# Tuning a minibinder against a Planctomycetota tyrosine phosphatase

The starting design is a helical minibinder of 67 residues that lays its second and third helices across a protein-tyrosine-phosphatase from Planctomycetota. All the structures and binding effects described here come from calculation, not from experiment.

Target sequence: MADTKTILMVCTGNTCRSPMAEGFAKHLIAQHLGITSDDLPARGYDIRSAGSFAYDGAPVSPESVQALQTHNIDIAAHTSSALTPDLIDKADLIYCMTDSHRQAVLSIAPQAAHKTHRLIPDQNVSDPIGMGLTAYLKTADMILAGLKNRLSEML

Starting design: NDEDEAENAREYERIARELPERMRESLRRYFEALREALREGKMTGAQVRRALQIRRVQLLEAARQQQ

Here is the predicted structure of the unmutated complex.
């Protein structure tokens, strides 16, 4: 493969929803290819996430770590990244948790409209912040289902 | 250092008092993650306070939308 495929997941803080989406996407793509997630870069996949109201270096929420642990996916090492024009430009596909996140991407880079989508076309992924582990588990299930649909189209 | 830890704890306590009770455990768990990052040298005390303020904004907005 000559080119890297870059997929960017976007939420607000990059500590709750989009780290879960990143983890699930890595897992699903690696599973499809029959490899481990660590080998994705060697196979031309760059899966990342960012936040529209975020700064670099914040830890992922413990509830997100716990939610993905129930799927045998470890995201504990995730640190947040701010959404930037460079990240948007580099991405081949951008999946946003909500329409507001999609609008935030487009306010930075209007030319990205053709590659920027809500993860679930007709539904926002609710923010579980502050609502306890059960809410994060429900949100994780929504994200996983949305990614299965999106990645079946791409893979 | 001890001064950063004390300042961070005061900031945490101030934010916790602003929040609905149902959200305080979530903030507490996140503050523990921030304290671990500080202890491991991955964050400075100022970065921890900034992260707490960002989390405050997120939690207050979530609380407003539930009303």
């Amino acid at each position: 493969m000559a080119d890297t495929k870059t997929i960017l997941m976007v939420c607000t803080g990059n500590t709750c929803r989009s780290p879960m989406a990143e983890g699930f996407a890595k897992h699903l793509i690696a599973q499809h290819l029959g490899i481990t997630s660590d080998d994705l870069p060697a196979r031309g996949y760059d899966i990342r996430s960012a936040g529209s109201f975020a700064y670099d270096g914040a830890p992922v929420s413990p509830e997100s770590v716990q939610a993905l642990q129930t799927h045998n996916i470890d995201i504990a090492a995730h640190t947040s990244s701010a959404l930037t024009p460079d990240l948007i430009d580099k991405a081949d596909l951008i999946y946003c948790m909500t329409d507001s996140h999609r609008q935030a991407v487009l306010s930075i880079a209007p030319q990205a409209a053709h590659k920027t989508h809500r993860l679930i076309p007709d539904q926002n992924v609710s923010d579980p912040i502050g609502m306890g582990l059960t809410a994060y588990l429900k949100t994780a299930d929504m994200i996983l289902a949305g990614l299965k649909n999106r990645l079946s189209e791409m893979l | 250092n001890d001064e950063d830890e004390a300042e961070n704890a005061r900031e945490y306590e101030r934010i916790a008092r602003e929040l609905p009770e149902r959200m305080r455990e979530s903030l507490r768990r996140y503050f523990e993650a921030l304290r671990e990052a500080l202890r491991e040298g991955k964050m400075t005390g100022a970065q921890v306070r900034r992260a707490l303020q960002i989390r405050r904004v997120q939690l207050l907005e979530a609380a407003r939308q539930q009303q």

The target offers mostly loops at this site. On the binder's helix 2, Tyr30, Ala33 and Leu34 gather around target Pro59, with Tyr30 hydrogen bonding to its backbone. Binder Met23 and Ser26 lie against target Gly130, while Ser26 and Arg29 hydrogen bond to target Glu63 and Gln66, respectively. Helix 3 covers the target's Phe53, Tyr55 and Ile129, and its Arg55 hydrogen bonds to target Thr15 and Ser61.

Each variant is built on the working design, meaning the best one so far, and compared with it.

## I54L

I54L, on helix 3, leaves predicted binding about the same. The binder's isoleucine rests on target Tyr55, whereas leucine rests on target Phe53. Trading one aromatic partner for another seems an even exchange, and Ile54 stays.

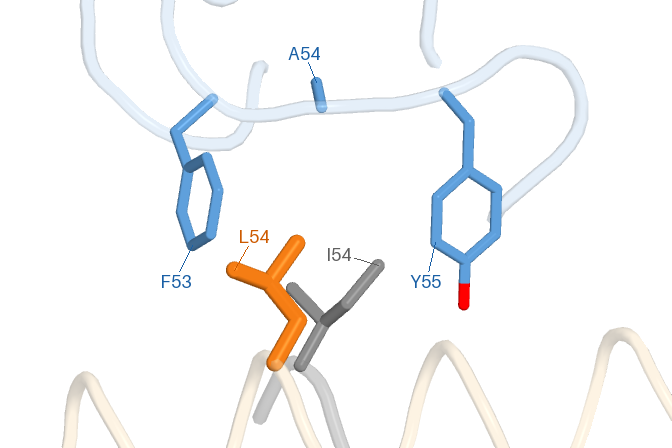
I54L beside target Phe53, Ala54 and Tyr55, with the old side chain in gray, the new one in orange and target residues in blue. These views use one predicted model apiece and draw its polar contacts as dashes; the discussion ignores those that don't recur across predictions.

## M23F

The helix 2 variant M23F is predicted to bind more weakly. Both side chains lie against target Gly130, but binder Ser26 loses its hydrogen bond to target Glu63. A rigid ring may settle against the glycine's backbone less easily than flexible methionine, which is kept.

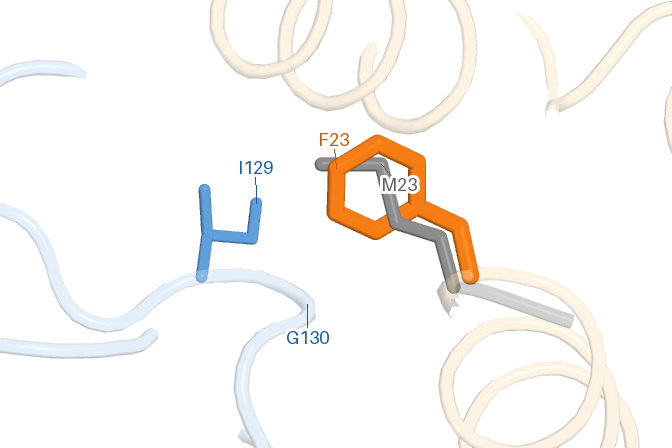
M23F near target Ile129 and Gly130.

## A62R

A62R, on helix 3, is favored by the calculation. Alanine only grazes target Ile129. Arginine lies along target Ile129 and Met131 and hydrogen bonds to the backbone of Asp127. A long side chain with a polar tip appears to suit this loop, which offers both greasy surface and an accessible backbone. Arg62 joins the working design.

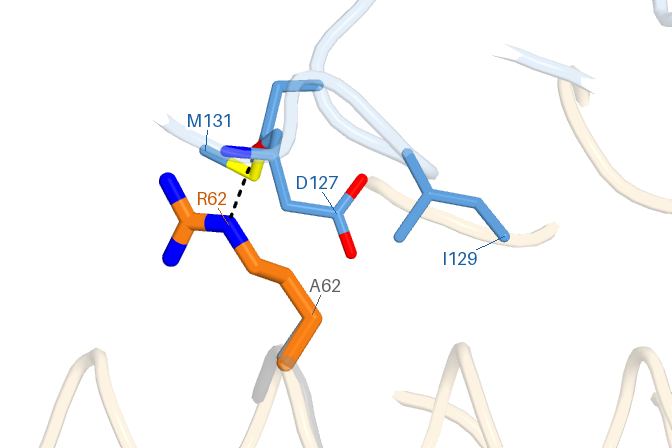
A62R with target Asp127, Ile129 and Met131.

## L59F

With L59F, also on helix 3, the binder is predicted to bind more weakly. Phenylalanine keeps leucine's contact with target Ile129 and reaches Gly130, but binder Val57 comes away from target Phe53. The larger ring may nudge the helix out of position, so Leu59 remains.

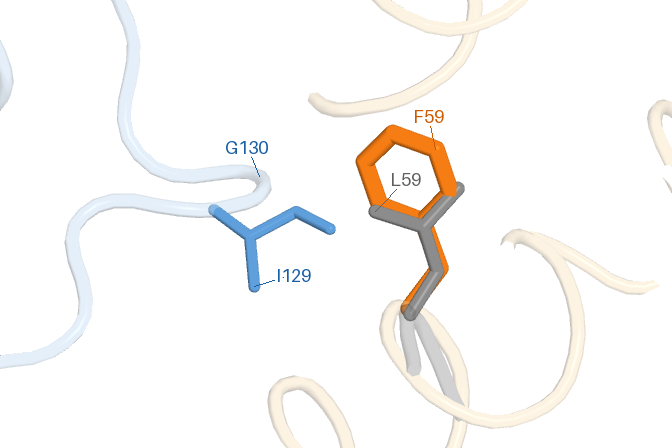
L59F beside target Ile129 and Gly130.

## R62Q

R62Q makes little difference to predicted binding. Like arginine, glutamine lies against target Ile129 and Met131 and hydrogen bonds to the Asp127 backbone, and it also bonds to the backbone of Ile129. This suggests that reach and hydrogen bonding matter more here than positive charge. The working design keeps Arg62.

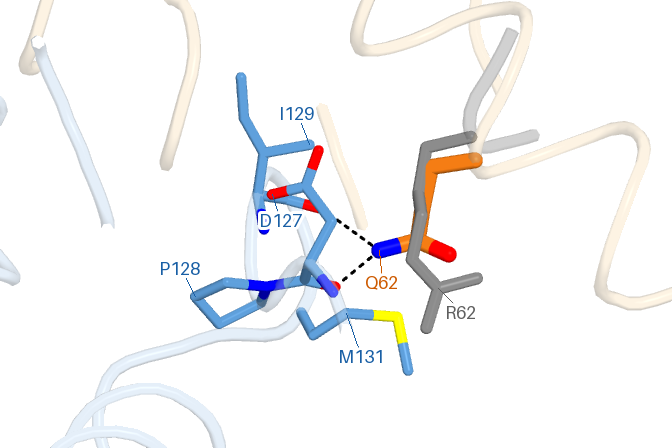
R62Q with target Asp127, Pro128, Ile129 and Met131.

## S26K

The calculation strongly disfavors S26K on helix 2. Serine sits against target Gly130 and hydrogen bonds to Glu63, but the lysine variant has no reliable predicted placement on the target. Although lysine could in principle pair with the glutamate, the space may be too tight for it. Ser26 stays.

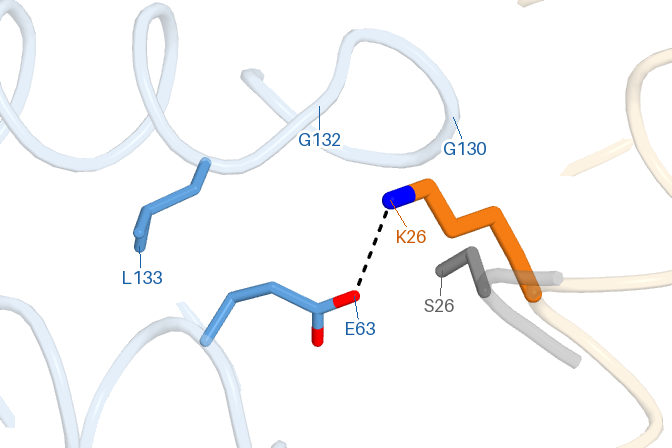
S26K near target Glu63, Gly130, Gly132 and Leu133.

## A37F

A37F, further along helix 2, is predicted to bind more tightly. Alanine has no consistent contact with the target, while phenylalanine reaches target Pro59 and Thr79. Binder Met43 also gains a contact with target Tyr55. Aromatic rings pack well against proline, and this one probably fills space that alanine leaves empty. Phe37 is carried forward.

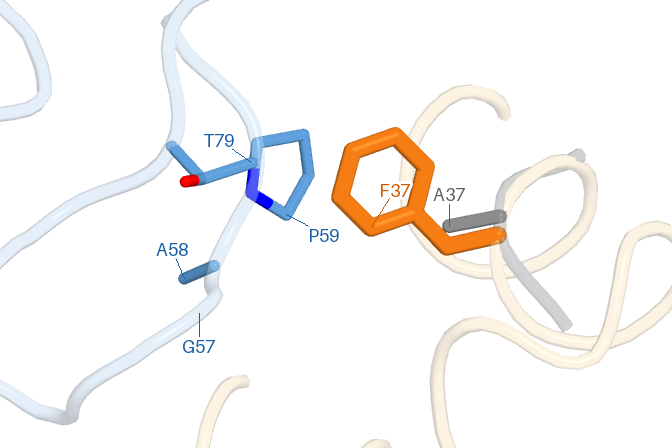
A37F with target Gly57, Ala58, Pro59 and Thr79.

## V57T

The calculation is essentially indifferent to V57T on helix 3. Valine rests on target Phe53, and threonine, similar in shape but more polar, only brushes it. That contact seems to contribute little, and Val57 is retained.

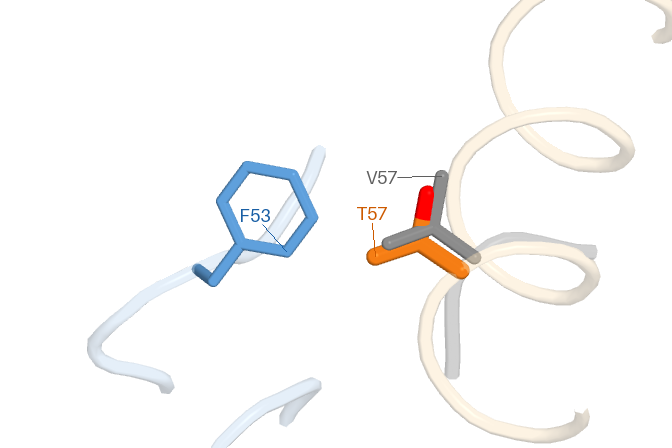
V57T beside target Phe53.

## R29N

Predicted binding holds about level with R29N on helix 2. Arginine hydrogen bonds to target Gln66. Asparagine bonds to target Glu63 instead, while binder Ser26 loses its own bond to that glutamate. These polar contacts appear interchangeable, perhaps because water competes for them. Arg29 stays.

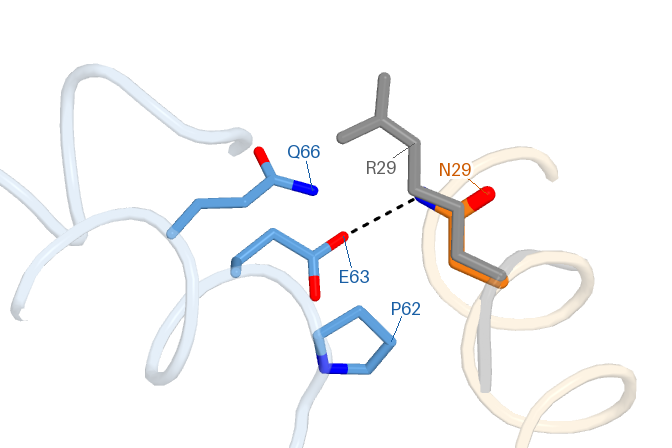
R29N with target Pro62, Glu63 and Gln66.

## V57M

V57M is neither favored nor disfavored by the calculation. Methionine leans on target Phe53 as valine does, and its extra length finds no new partner. Together with the threonine result, this marks a tolerant spot on helix 3. The working design is unchanged.

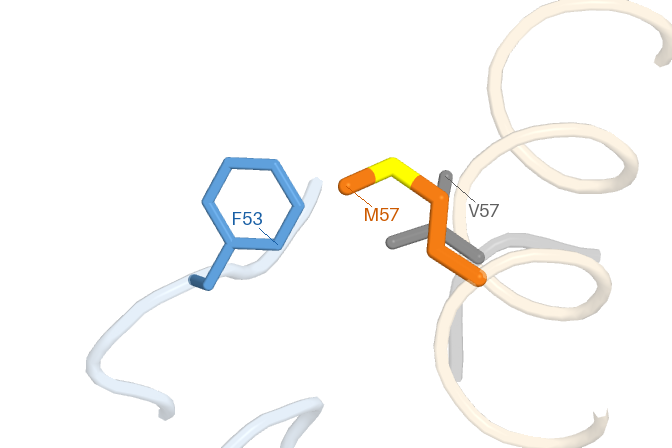
V57M beside target Phe53.

## F37L/R62A

The double variant F37L/R62A is predicted to bind far more weakly. On helix 2, leucine still touches target Pro59 but no longer reaches Thr79. On helix 3, alanine gives up the hydrogen bond to the target's Asp127 backbone and the packing along that loop, barely reaching Ile129. Binder Gln47 also loses a hydrogen bond to target Tyr55.

The earlier gain from A62R suggests that reversing it explains some of the drop, but leucine's share cannot be separated out. Neither mutation is kept.

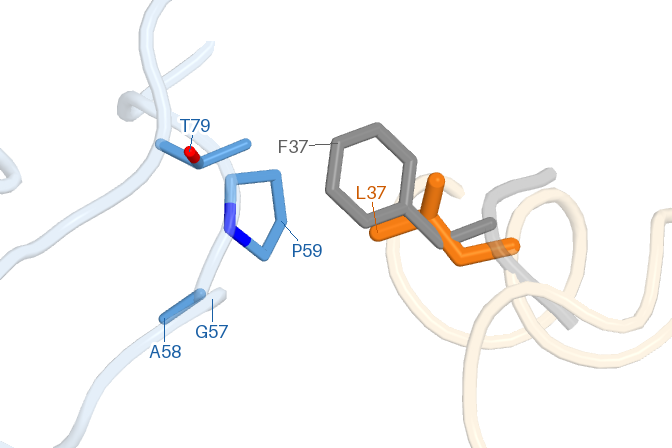
The F37L mutation with target Gly57, Ala58, Pro59 and Thr79.

## F37G

On its own, F37G is strongly disfavored by the calculation. Glycine cannot replace the ring's contacts with target Pro59 and Thr79. Nearby, binder Met43 shifts from target Tyr55 to Pro59, and binder Gln47 lets go of Tyr55 as Ala51 meets it. Lost packing is the likely cause, possibly compounded by glycine's tendency to loosen a helix. Phe37 remains.

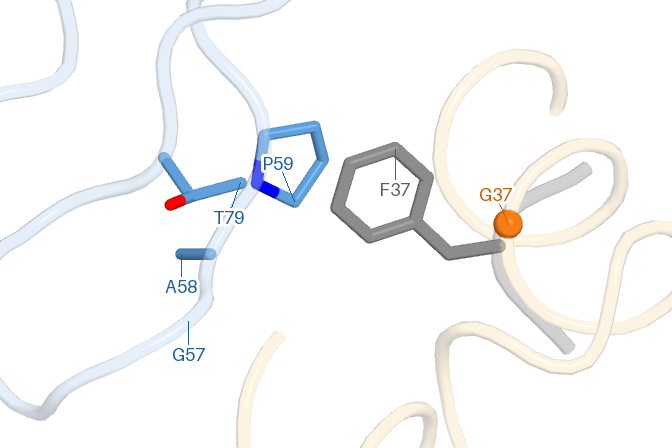
F37G near target Gly57, Ala58, Pro59 and Thr79.

## R55W/Q58M

Made together on helix 3, R55W/Q58M gives a variant that is predicted to bind more tightly. Tryptophan keeps arginine's hydrogen bond to target Thr15 and loses the one to Ser61, but packs against Thr15, Cys16 and Ser61 as well as Ile129. Methionine keeps glutamine's contact with target Ile129 and extends to Thr12 and Gly13. Elsewhere, binder Met43 moves to target Ala58, and both it and Gln47 leave target Tyr55.

The pair plausibly fills the space between the target's loops with more nonpolar surface, while tryptophan's ring NH can still donate a hydrogen bond. Neither mutation is tested alone, so the credit belongs to the pair, and both enter the working design.

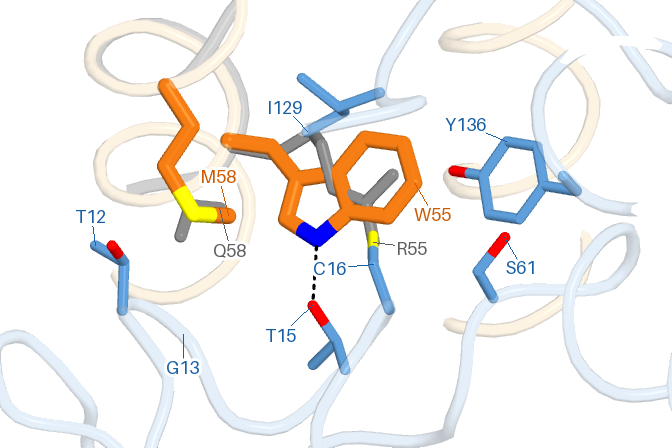
R55W/Q58M among target Thr12, Gly13, Thr15, Cys16, Ser61, Ile129 and Tyr136.

## L34F/R50K

L34F/R50K is disfavored by the calculation. The binder's position 34, on helix 2, still meets target Pro59, and position 50, on helix 3, still meets target Tyr55. Binder Met43, Gln47 and Ala51 gain contact with that tyrosine, but binder Trp55 loses its packing on target Thr15. The bulkier ring may disturb the fit, though the lysine could also be responsible. Leu34 and Arg50 stay.

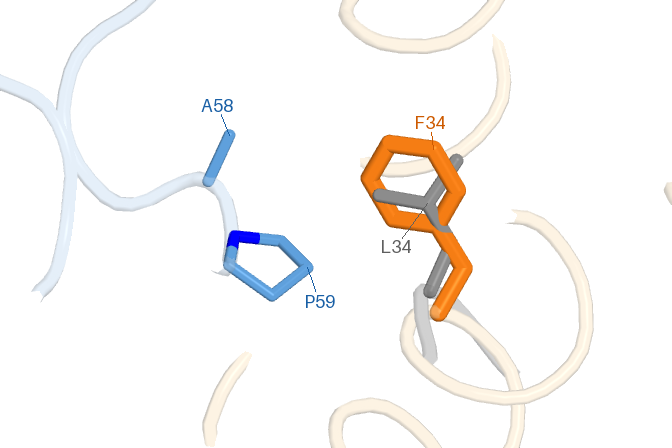
The L34F mutation beside target Ala58 and Pro59.

## S26V

Weaker binding is predicted for S26V on helix 2. In the current working design, serine lies against target Gly130 without its earlier hydrogen bond. Valine keeps that contact, while binder Arg62 loses its packing against target Asp127. As with lysine, the inference is that a larger side chain crowds this close approach to the loop. Ser26 is kept.

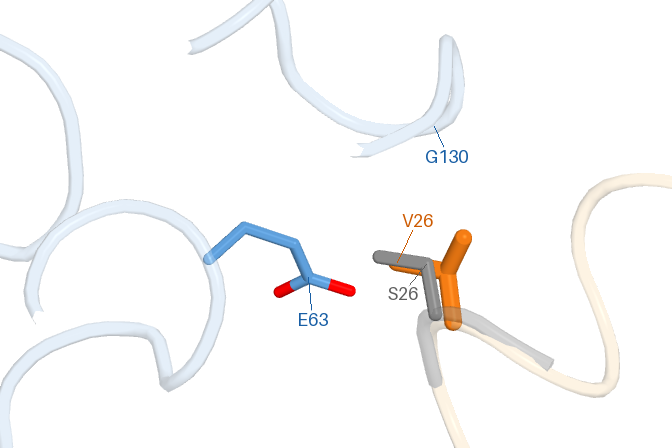
S26V near target Glu63 and Gly130.

## L34Y

The single mutation L34Y is predicted to bind much more weakly. Leucine sits against target Pro59, but with tyrosine the calculation cannot place the binder with confidence, so there are no new contacts to interpret. A large ring with a hydroxyl may not fit this part of helix 2, in keeping with the result for the Phe34 pair. Leu34 remains.

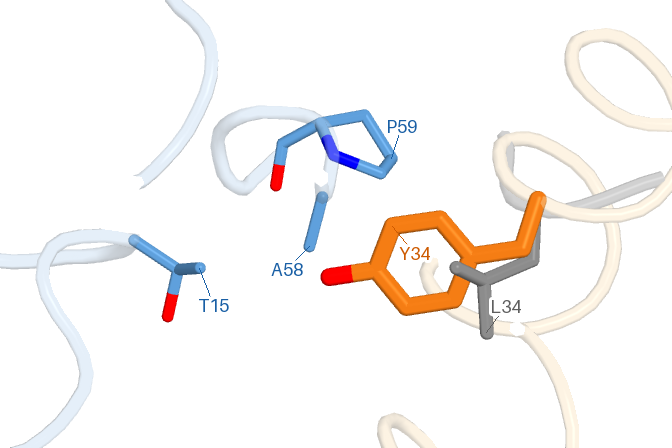
L34Y laid onto the earlier design's pose, with target Thr15, Ala58 and Pro59.

## R22V/I54L

R22V/I54L brings no appreciable change in predicted binding. At position 22 on helix 2, arginine and valine both only skim target Gly130 and Met131. On helix 3, Ile54 now touches target Phe53 and Tyr55, and leucine adds target Ala54. Binder Arg29 also settles against target Pro62. The added contacts bring no evident benefit, echoing I54L alone, and neither mutation is adopted.

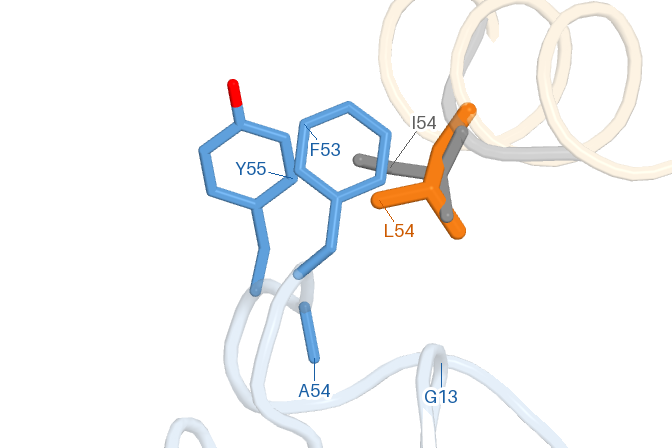
I54L with target Gly13, Phe53, Ala54 and Tyr55.

## R29H/L34P

The calculation heavily disfavors R29H/L34P, both on helix 2. Beforehand, Arg29 only brushes target Pro62, Glu63 and Gln66, while Leu34 rests on target Pro59. Afterward, no dependable binding pose emerges. Proline is the likelier culprit, since it breaks a helix's backbone hydrogen bonding and position 29 has already tolerated asparagine, but this variant does not isolate it. Both mutations are dropped.

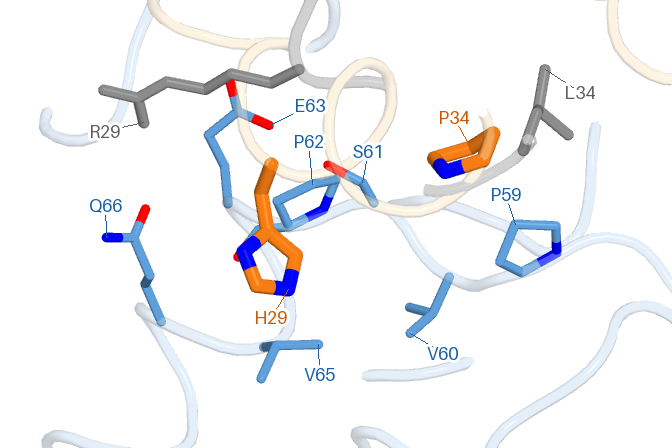
R29H/L34P laid onto the earlier design's pose, with target Pro59, Val60, Ser61, Pro62, Glu63, Val65 and Gln66.

## The final design

The best design overall is A37F/R55W/Q58M/A62R. It is predicted to bind far more tightly than the starting design, and its interface is modelled with confidence.

Final design: NDEDEAENAREYERIARELPERMRESLRRYFEALREFLREGKMTGAQVRRALQIWRVMLLERARQQQ

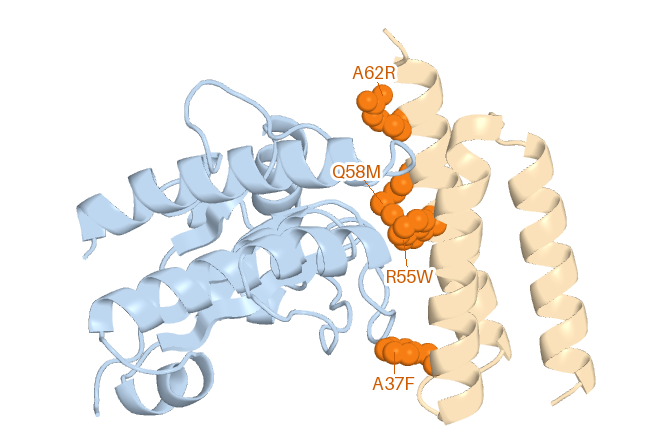
The final complex, with the target in pale blue, the binder in pale orange and the side chains that differ from the start as orange spheres.

## What this target wants

The predictions favor a binder that surrounds target Pro59 from helix 2. An aromatic ring at binder position 37 bridges Pro59 and Thr79, alongside Leu34, Ala33 and Tyr30, which is never varied and hydrogen bonds to the proline's backbone.

On helix 3, they favor Trp55 and Met58 as a pair, spanning from target Ile129 to the loop that runs from Thr12 to Cys16, with binder Leu59 also against Ile129. Position 62 does best with a long side chain that can hydrogen bond to the target's Asp127 backbone, and arginine and glutamine serve about equally. Binder positions 22, 29, 54 and 57 tolerate the substitutions in the level variants without offering any gain.

The calculations argue against extra bulk near target Gly130, where the binder's Met23 and Leu59 fare better than phenylalanine and small Ser26 fares better than valine or lysine. They also argue against stripping positions 37 and 62 down to small residues. At position 34, leucine is the choice they support: tyrosine is strongly disfavored, and phenylalanine and proline each appear only in disfavored pairs.